# Substitutions in a nanobody against a peptidase M14 domain

A loop phenylalanine, preceded by an aspartate and an arginine, distinguished the binding site on this peptidase M14 domain-containing protein from Euteleostomi. All structures and binding effects described here came from computation, not from experiment.

Target: LHLNWAMWMDCGVHAREWISPAFCQWFVREALGSYQHDSTMRRLMNHLRIFVMPVFNVDGYHYSWKTDRFWRKTRSKNAKYHCRGVDANRNWKVKWCDEGASRHPCDDTYCGPFPESEPEVRAAARFLRKNRKRLQAYISIHAYAQMLLYPYSYKYATIPNFNCVVSVWSQNAVTALYSAHGVRYRYGPASTTLYVSSGSSIDWAYRHGVPYAFAFELRDTGHYGFLLPEALITPTCTETMRAVRSIALGLLRKCTS

Starting nanobody (VHH): QVQLVESGGGLVQPGGSLRLSCAASGFTSNNIVMGWYRQAPGKQRELVARFLKDGNNEYADSVKGRFTISGDNAKNTVYLQMNSLKPEDTAVYYCNAKVIAPSSYLGDEEYWGQGTQVTVSS

In silico complex, binder last:
Amino acid sequence: LHLNWAMWMDCGVHAREWISPAFCQWFVREALGSYQHDSTMRRLMNHLRIFVMPVFNVDGYHYSWKTDRFWRKTRSKNAKYHCRGVDANRNWKVKWCDEGASRHPCDDTYCGPFPESEPEVRAAARFLRKNRKRLQAYISIHAYAQMLLYPYSYKYATIPNFNCVVSVWSQNAVTALYSAHGVRYRYGPASTTLYVSSGSSIDWAYRHGVPYAFAFELRDTGHYGFLLPEALITPTCTETMRAVRSIALGLLRKCTS
Amino acid sequence: QVQLVESGGGLVQPGGSLRLSCAASGFTSNNIVMGWYRQAPGKQRELVARFLKDGNNEYADSVKGRFTISGDNAKNTVYLQMNSLKPEDTAVYYCNAKVIAPSSYLGDEEYWGQGTQVTVSS
Repeated sequence: LHLNWAMWMDCGVHAREWISPAFCQWFVREALGSYQHDSTMRRLMNHLRIFVMPVFNVDGYHYSWKTDRFWRKTRSKNAKYHCRGVDANRNWKVKWCDEGASRHPCDDTYCGPFPESEPEVRAAARFLRKNRKRLQAYISIHAYAQMLLYPYSYKYATIPNFNCVVSVWSQNAVTALYSAHGVRYRYGPASTTLYVSSGSSIDWAYRHGVPYAFAFELRDTGHYGFLLPEALITPTCTETMRAVRSIALGLLRKCTS
Repeated sequence: QVQLVESGGGLVQPGGSLRLSCAASGFTSNNIVMGWYRQAPGKQRELVARFLKDGNNEYADSVKGRFTISGDNAKNTVYLQMNSLKPEDTAVYYCNAKVIAPSSYLGDEEYWGQGTQVTVSS
């Protein structure tokens, strides 16, 4: 066991994806509440450092429930345009503002004026660099598509640890998720499973030595989209918790083929 | 081809009412969110109202209680009932439609109508 290993999970990178912050809060509550009676959770918490950022984009999140339900970006001002905000998942210093990002300040996928221009991204990147010797997993929770994604986002290529990521982590996590309610996730590299995008957090984490970098796209596949009903919050969080626990358990064990 | 056709604007006295409508055509997606924005001379374009399928429609603070948005999803049409109109409501009103993409898409597709003038004056 690697008593000094760490796992990072963030939620709420994009403001409108309300199920994401709900899950991070669910995760923390469930982990703390089950510690005494769930031996699996106790083992995880005793052997891993788990960092949780429940609402990455607090300004955007606030704006989405006060003013614009479908807001995505941060709320930073632009010097030359009246439109606000940067796509925090296009702002990381990794192939920054190449394919799949926009240089137009008013676009939903605006990469910002320079990499790490957003305080939220800069603070997270600094923390992750400070902890990189211990950091084994990076997880970013998004919605929606019911997908589990891993690098690369910025190019069509296979990551060096592909067999381990596919056969042990992704497949096991998706299977664990399915066991709760029969919900099916696709999984694969972000570039081929979804689309090419640059400046993404999972590519950044992988580039900086985090061997297991994942992005979740939670429920649903488009029926409700971002307006997921309250009744579906608990089922979505329950099944997602099983997937995240599967990944965390994998960190306590060596990769097996 | 996507089209948004507004109607219902005009000149009205303070305290009067107008009803705007916007008919959308040419969309192939069921994930469309429609609403109204306005732009007064020298001001930024602002959201007036947005029709949401979950019933929690959005309104600008300046129009709450006076304006009501409604919609017919089967016809891709939204209506804005504007009551108790004030001179400050004078603006060009734009129909907006947003084709909502998953978080992982390159961005939503956004469409605008040509605008309809609403003038509130004695």

Numbering runs sequentially along each chain and follows no antibody scheme. In the starting model, the binder's V33, R50, L52 and I100 gathered around target F70, while CDR3 reached target R16, Y144 and Y195. Each variant was built on, and compared with, the best design so far, called the incumbent.

## 1. R50K/L106R

Incorporating R50K/L106R reduced predicted affinity. In CDR2, R50 had formed a salt bridge with target D68 and lain against target F70; in CDR3, L106 had rested on target Y195. The variant could not be placed reliably. Lysine keeps the charge but lacks arginine's flat guanidinium group, and R106 replaced a nonpolar contact with a charge, so either may have mattered.

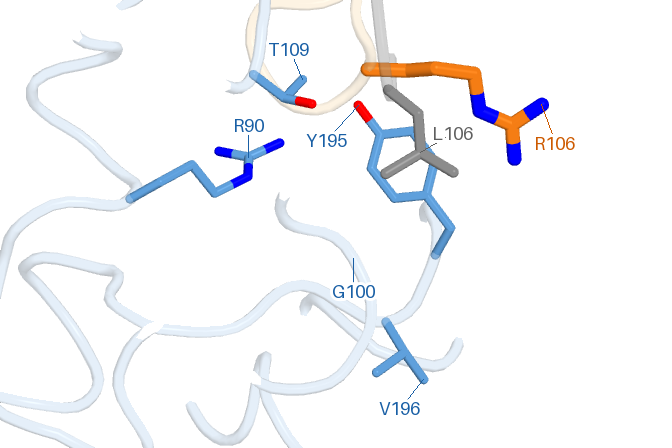
L106R near target R90, T109 and Y195, with the old side chain gray, the new one orange and target residues blue. Only one of the repeated predictions is pictured each time, with dashes for its possible hydrogen bonds; some don't hold up in repeat predictions, and the text doesn't count them.

## 2. Y105H/D108A

With Y105H/D108A, both in CDR3, modelled binding suffered greatly, and no dependable pose emerged. The Y105 backbone had hydrogen-bonded to target Y195. Binder D108, although close to the target's own D108, had formed a salt bridge with target R16, which alanine cannot do.

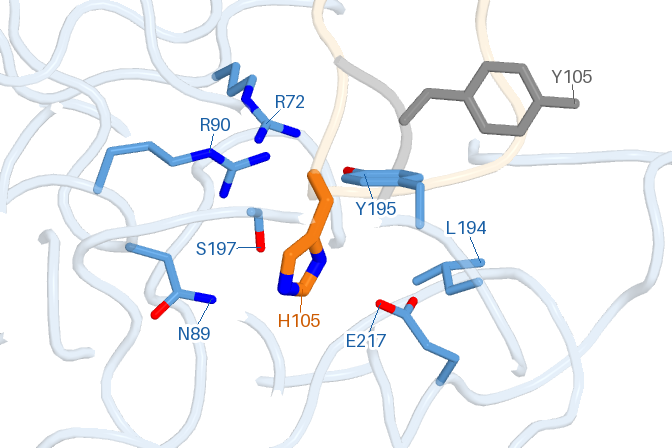
Y105H laid onto the earlier pose, near target R90, L194, Y195 and E217.

## 3. S103N/D108Y

By the model's reckoning, S103N/D108Y bound far more weakly than the incumbent. S103, in CDR3, had only grazed target A143, Y144, E217 and F226. With the new pose uncertain, the likeliest explanation was again the loss of the charge paired with target R16, although the larger N103 could have contributed.

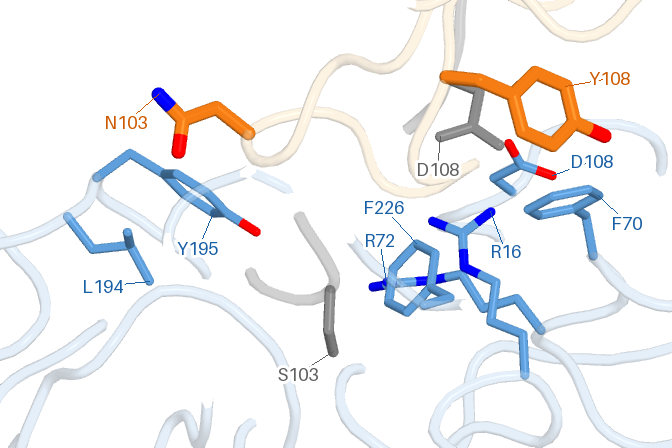
S103N/D108Y laid onto the earlier pose, near target R16, R72 and L194.

## 4. D54R/G107A

Following D54R/G107A, the predicted complex was more stable. In CDR2, D54 had scarcely reached target L227, whereas the longer arginine hydrogen-bonded to target H223 and lay against it and Y224. In CDR3, A107 remained peripheral, brushing target D108, T109 and now Y195. Either arginine's reach or a stiffer loop without glycine may have helped. The variant became the incumbent.

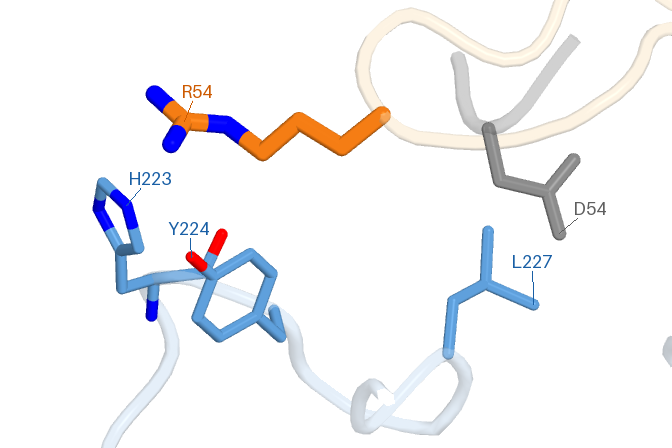
D54R beside target H223, Y224 and L227.

## 5. Y105H/L106V

According to the prediction, Y105H/L106V made the binder worse at holding the target. In the incumbent, Y105 packed against target L149 and L194, with backbone hydrogen bonds to target R90 and Y195. Histidine gained a bond to target E217 but lost the L149 contact and the Y195 bond, suggesting a poorer fit. V106 still touched target Y195.

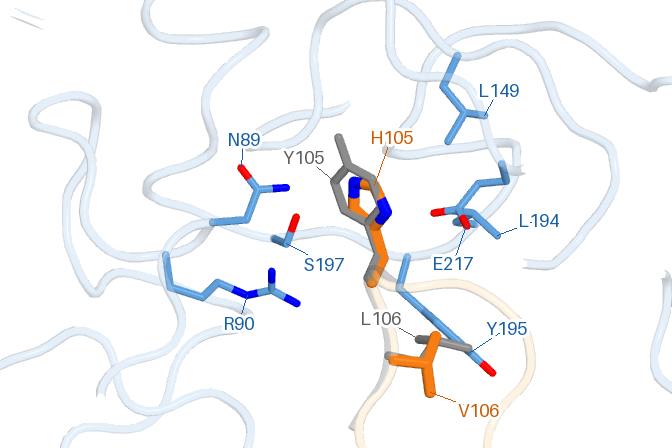
Y105H/L106V among target R90, L149, L194, Y195 and E217.

## 6. R50N/S103D

Incorporating R50N/S103D sharply lowered predicted affinity and left the pose unresolved. Asparagine could not reproduce the salt bridge from R50 to target D68. S103 had been touching target L194 and hydrogen-bonding to target E217, a carboxylate that would probably repel aspartate.

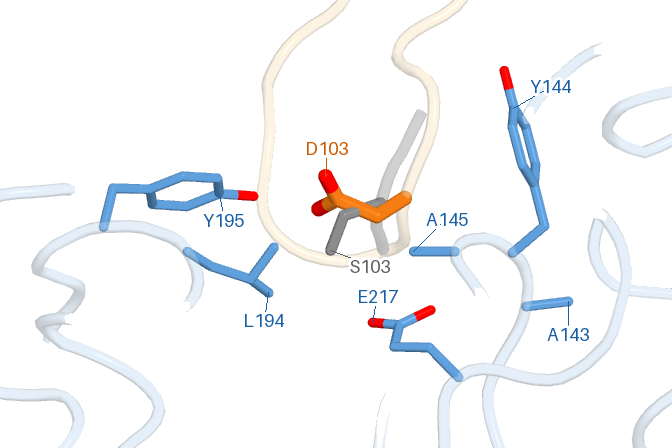
S103D near target Y144, L194 and E217.

## 7. S103Y/Y105P

Modelled binding suffered with S103Y/Y105P, and the nanobody adopted a different pose. Y103 lay against target L194 and Y195 without serine's bond to target E217. P105 touched target Y195 but made neither of tyrosine's backbone bonds, possibly because proline lacks an amide hydrogen and constrains the loop.

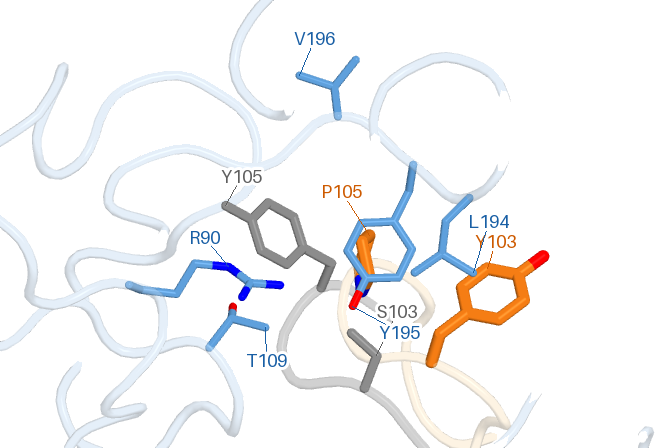
S103Y/Y105P near target R90, L194 and Y195, with the old binder laid onto the new pose.

## 8. Y105P/A107L

The model judged Y105P/A107L a much weaker binder than the incumbent. The pose shifted: P105 lay against target R72, D108 and T109, having lost all of tyrosine's partners, and L107 found no lasting contact. Both proline variants thus moved the binder, suggesting that Y105 helped to position it.

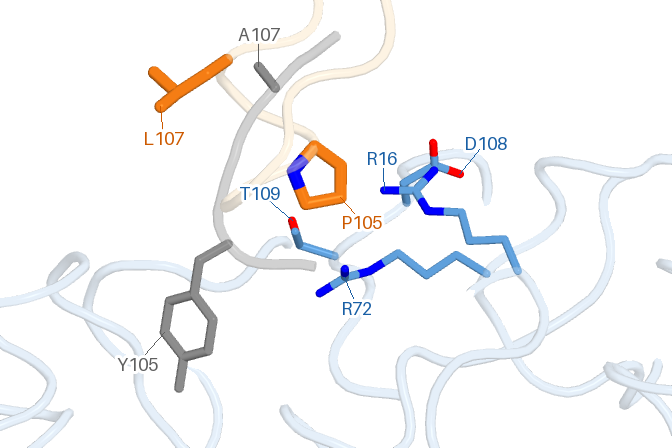
Y105P/A107L near target R16, R72, D108 and T109, with the old binder laid onto the new pose.

## 9. P102Q/D108T

After P102Q/D108T, the computed complex was far less stable and had no trustworthy pose. P102, in CDR3, had rested on target Y144, and glutamine may have loosened that part of the loop. Threonine, like alanine and tyrosine before it, offered no charge to target R16.

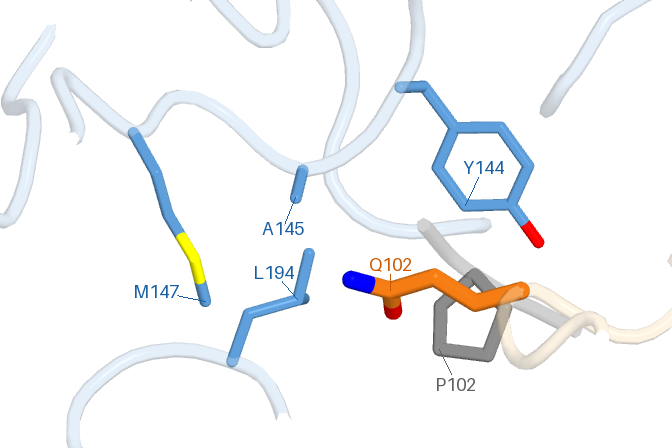
P102Q near target Y144, A145 and L194.

## 10. E58S/L106A

E58S/L106A was predicted to make the binder far better at holding the target. In CDR2, serine preserved glutamate's hydrogen bond to the backbone of target R69 while removing a negative charge near target D68, plausibly relieving repulsion. A106 still packed against target Y195.

Framework L47 gained contact with target D68, and L52 with target R69, while R54 exchanged target H223 for L227. Both substitutions were carried forward.

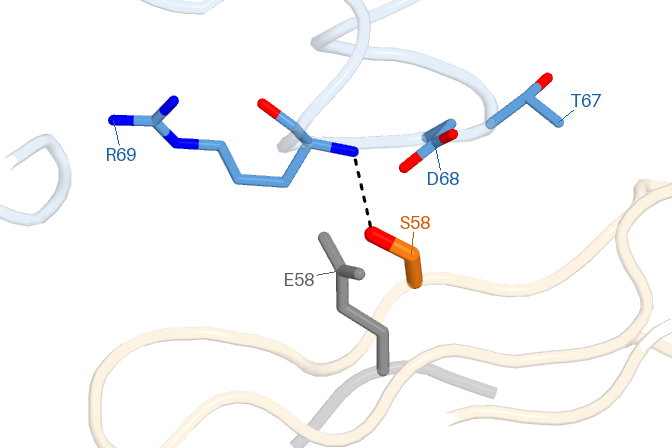
E58S beside target T67, D68 and R69.

## 11. R54D/A101F

Incorporating R54D/A101F raised predicted affinity. The restored aspartate kept arginine's contact with target L227 but not with Y224. In CDR3, F101 only skimmed target Y144, as alanine had, and binder K98 lost a salt bridge to target D108. These contacts did not explain the gain. The variant became the incumbent, so the arginine was evidently dispensable.

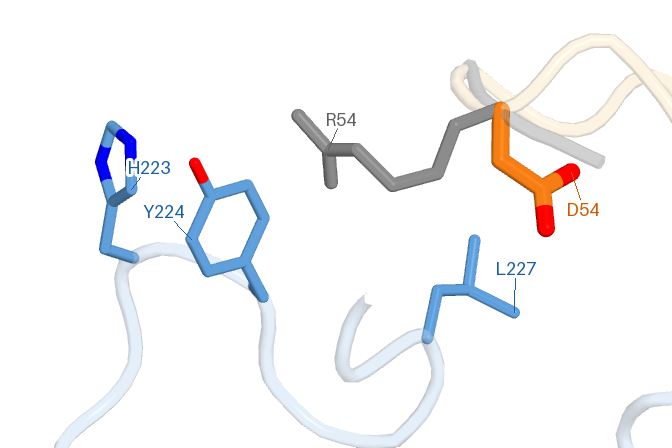
R54D near target H223, Y224 and L227.

## 12. S58V/F101Y

As for S58V/F101Y, modelled binding deteriorated severely, and no reliable pose was found. Valine has no hydroxyl with which to bond to the backbone of target R69, a plausible cause. F101 had hardly touched the target, but an effect of tyrosine there could not be excluded.

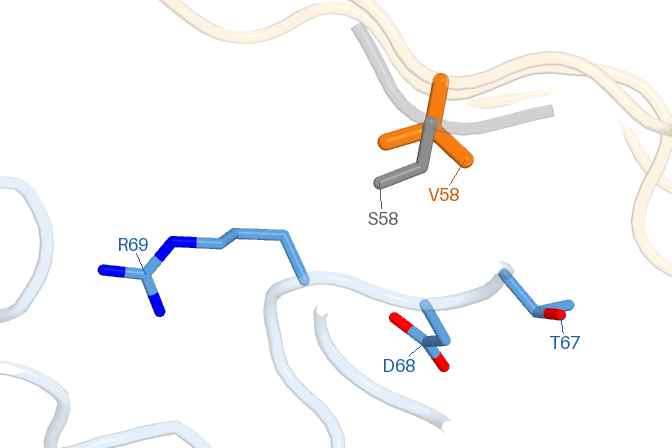
S58V beside target T67, D68 and R69.

## 13. D54N/A106L

By the model's estimate, D54N/A106L bound about as well as the incumbent, which was retained. N54 still touched target L227, and L106 packed against target Y195 without alanine's backbone bond to it. Binder K98 regained its salt bridge and S103 bonded to target E217, while the backbone bond between the two D108 residues disappeared. The tolerance of leucine hinted that E58S had driven the gain in variant 10.

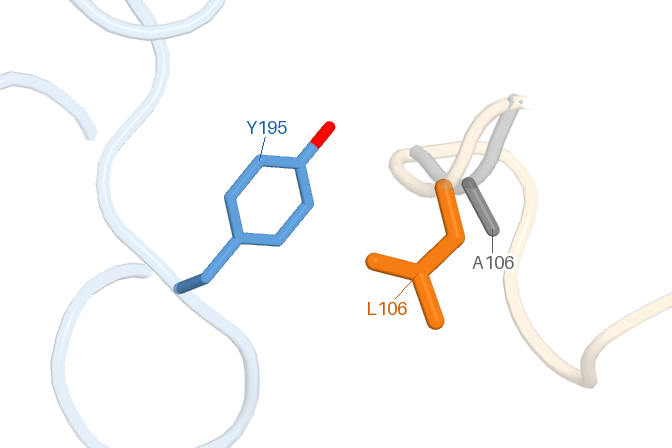
A106L against target Y195.

## 14. D54I/Y105W

Following D54I/Y105W, the predicted complex was less stable. I54 touched target Y224 instead of L227. Tryptophan kept tyrosine's contacts, added packing against target A190, Y195 and A215, and hydrogen-bonded to target S153 and S197. Framework Q44 also gained a bond to target H82. The richer contacts did not account for the decline, which could have come from either substitution.

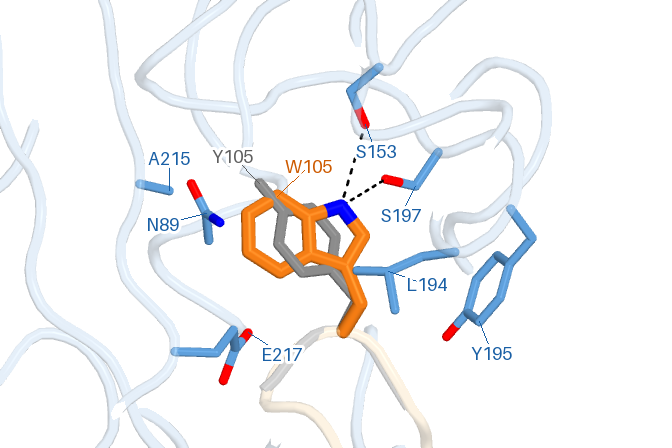
Y105W among target S153, L194, Y195, S197 and A215.

## 15. N31E/P102D

The prediction was that N31E/P102D left the binder far worse at holding the target. In CDR1, E31 stayed at the margin of target Y144 and G222. D102 still touched target Y144, but I100 lost its packing there and S103 its backbone bond. The bond between the D108 residues also vanished, although K98 regained its salt bridge. Proline had perhaps held CDR3 in shape.

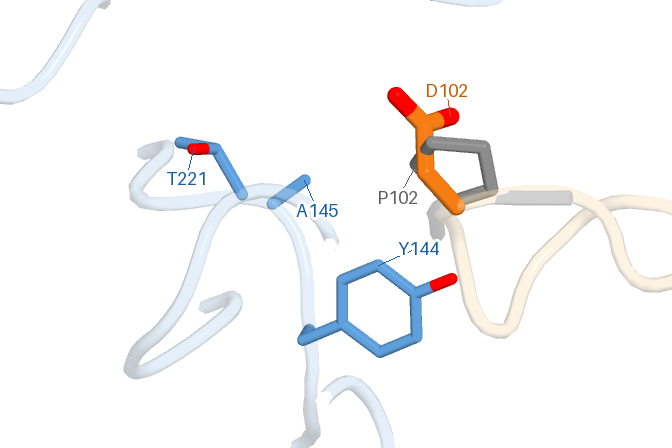
P102D near target Y144, A145 and T221.

## The final design and what the target favored

Variant 11 was the best overall. It differed from the start by E58S/A101F/L106A/G107A and was predicted to bind far better, with a confidently modelled interface.

Final sequence: QVQLVESGGGLVQPGGSLRLSCAASGFTSNNIVMGWYRQAPGKQRELVARFLKDGNNSYADSVKGRFTISGDNAKNTVYLQMNSLKPEDTAVYYCNAKVIFPSSYAADEEYWGQGTQVTVSS

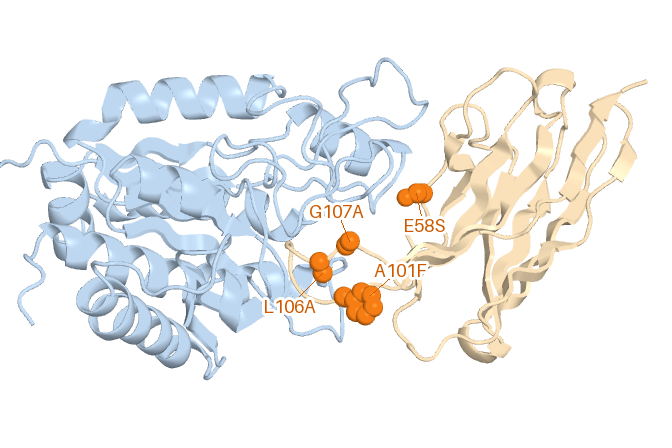
The final complex, with the target pale blue, the binder pale orange and side chains differing from the start as orange spheres.

Every variant paired two substitutions, so individual preferences remained inferences. Around target F70, the predictions favored nonpolar packing from V33, L52 and I100, arginine at binder position 50 to pair with target D68, and a small, neutral hydrogen-bond donor at 58 for the backbone of target R69.

In CDR3, they favored proline at 102 against target Y144, serine at 103, tyrosine at 105 against target L149 and L194, and aspartate at 108 for target R16. S104, never varied, hydrogen-bonded to target H142 and E217. Alanine or leucine suited position 106 against target Y195, and position 54 accommodated aspartate, asparagine or arginine.

The predictions argued against replacing R50, P102 or Y105, neutralizing binder D108, or bringing acidic side chains close to target D68 or E217. Additional contacts alone did not assure stronger predicted binding.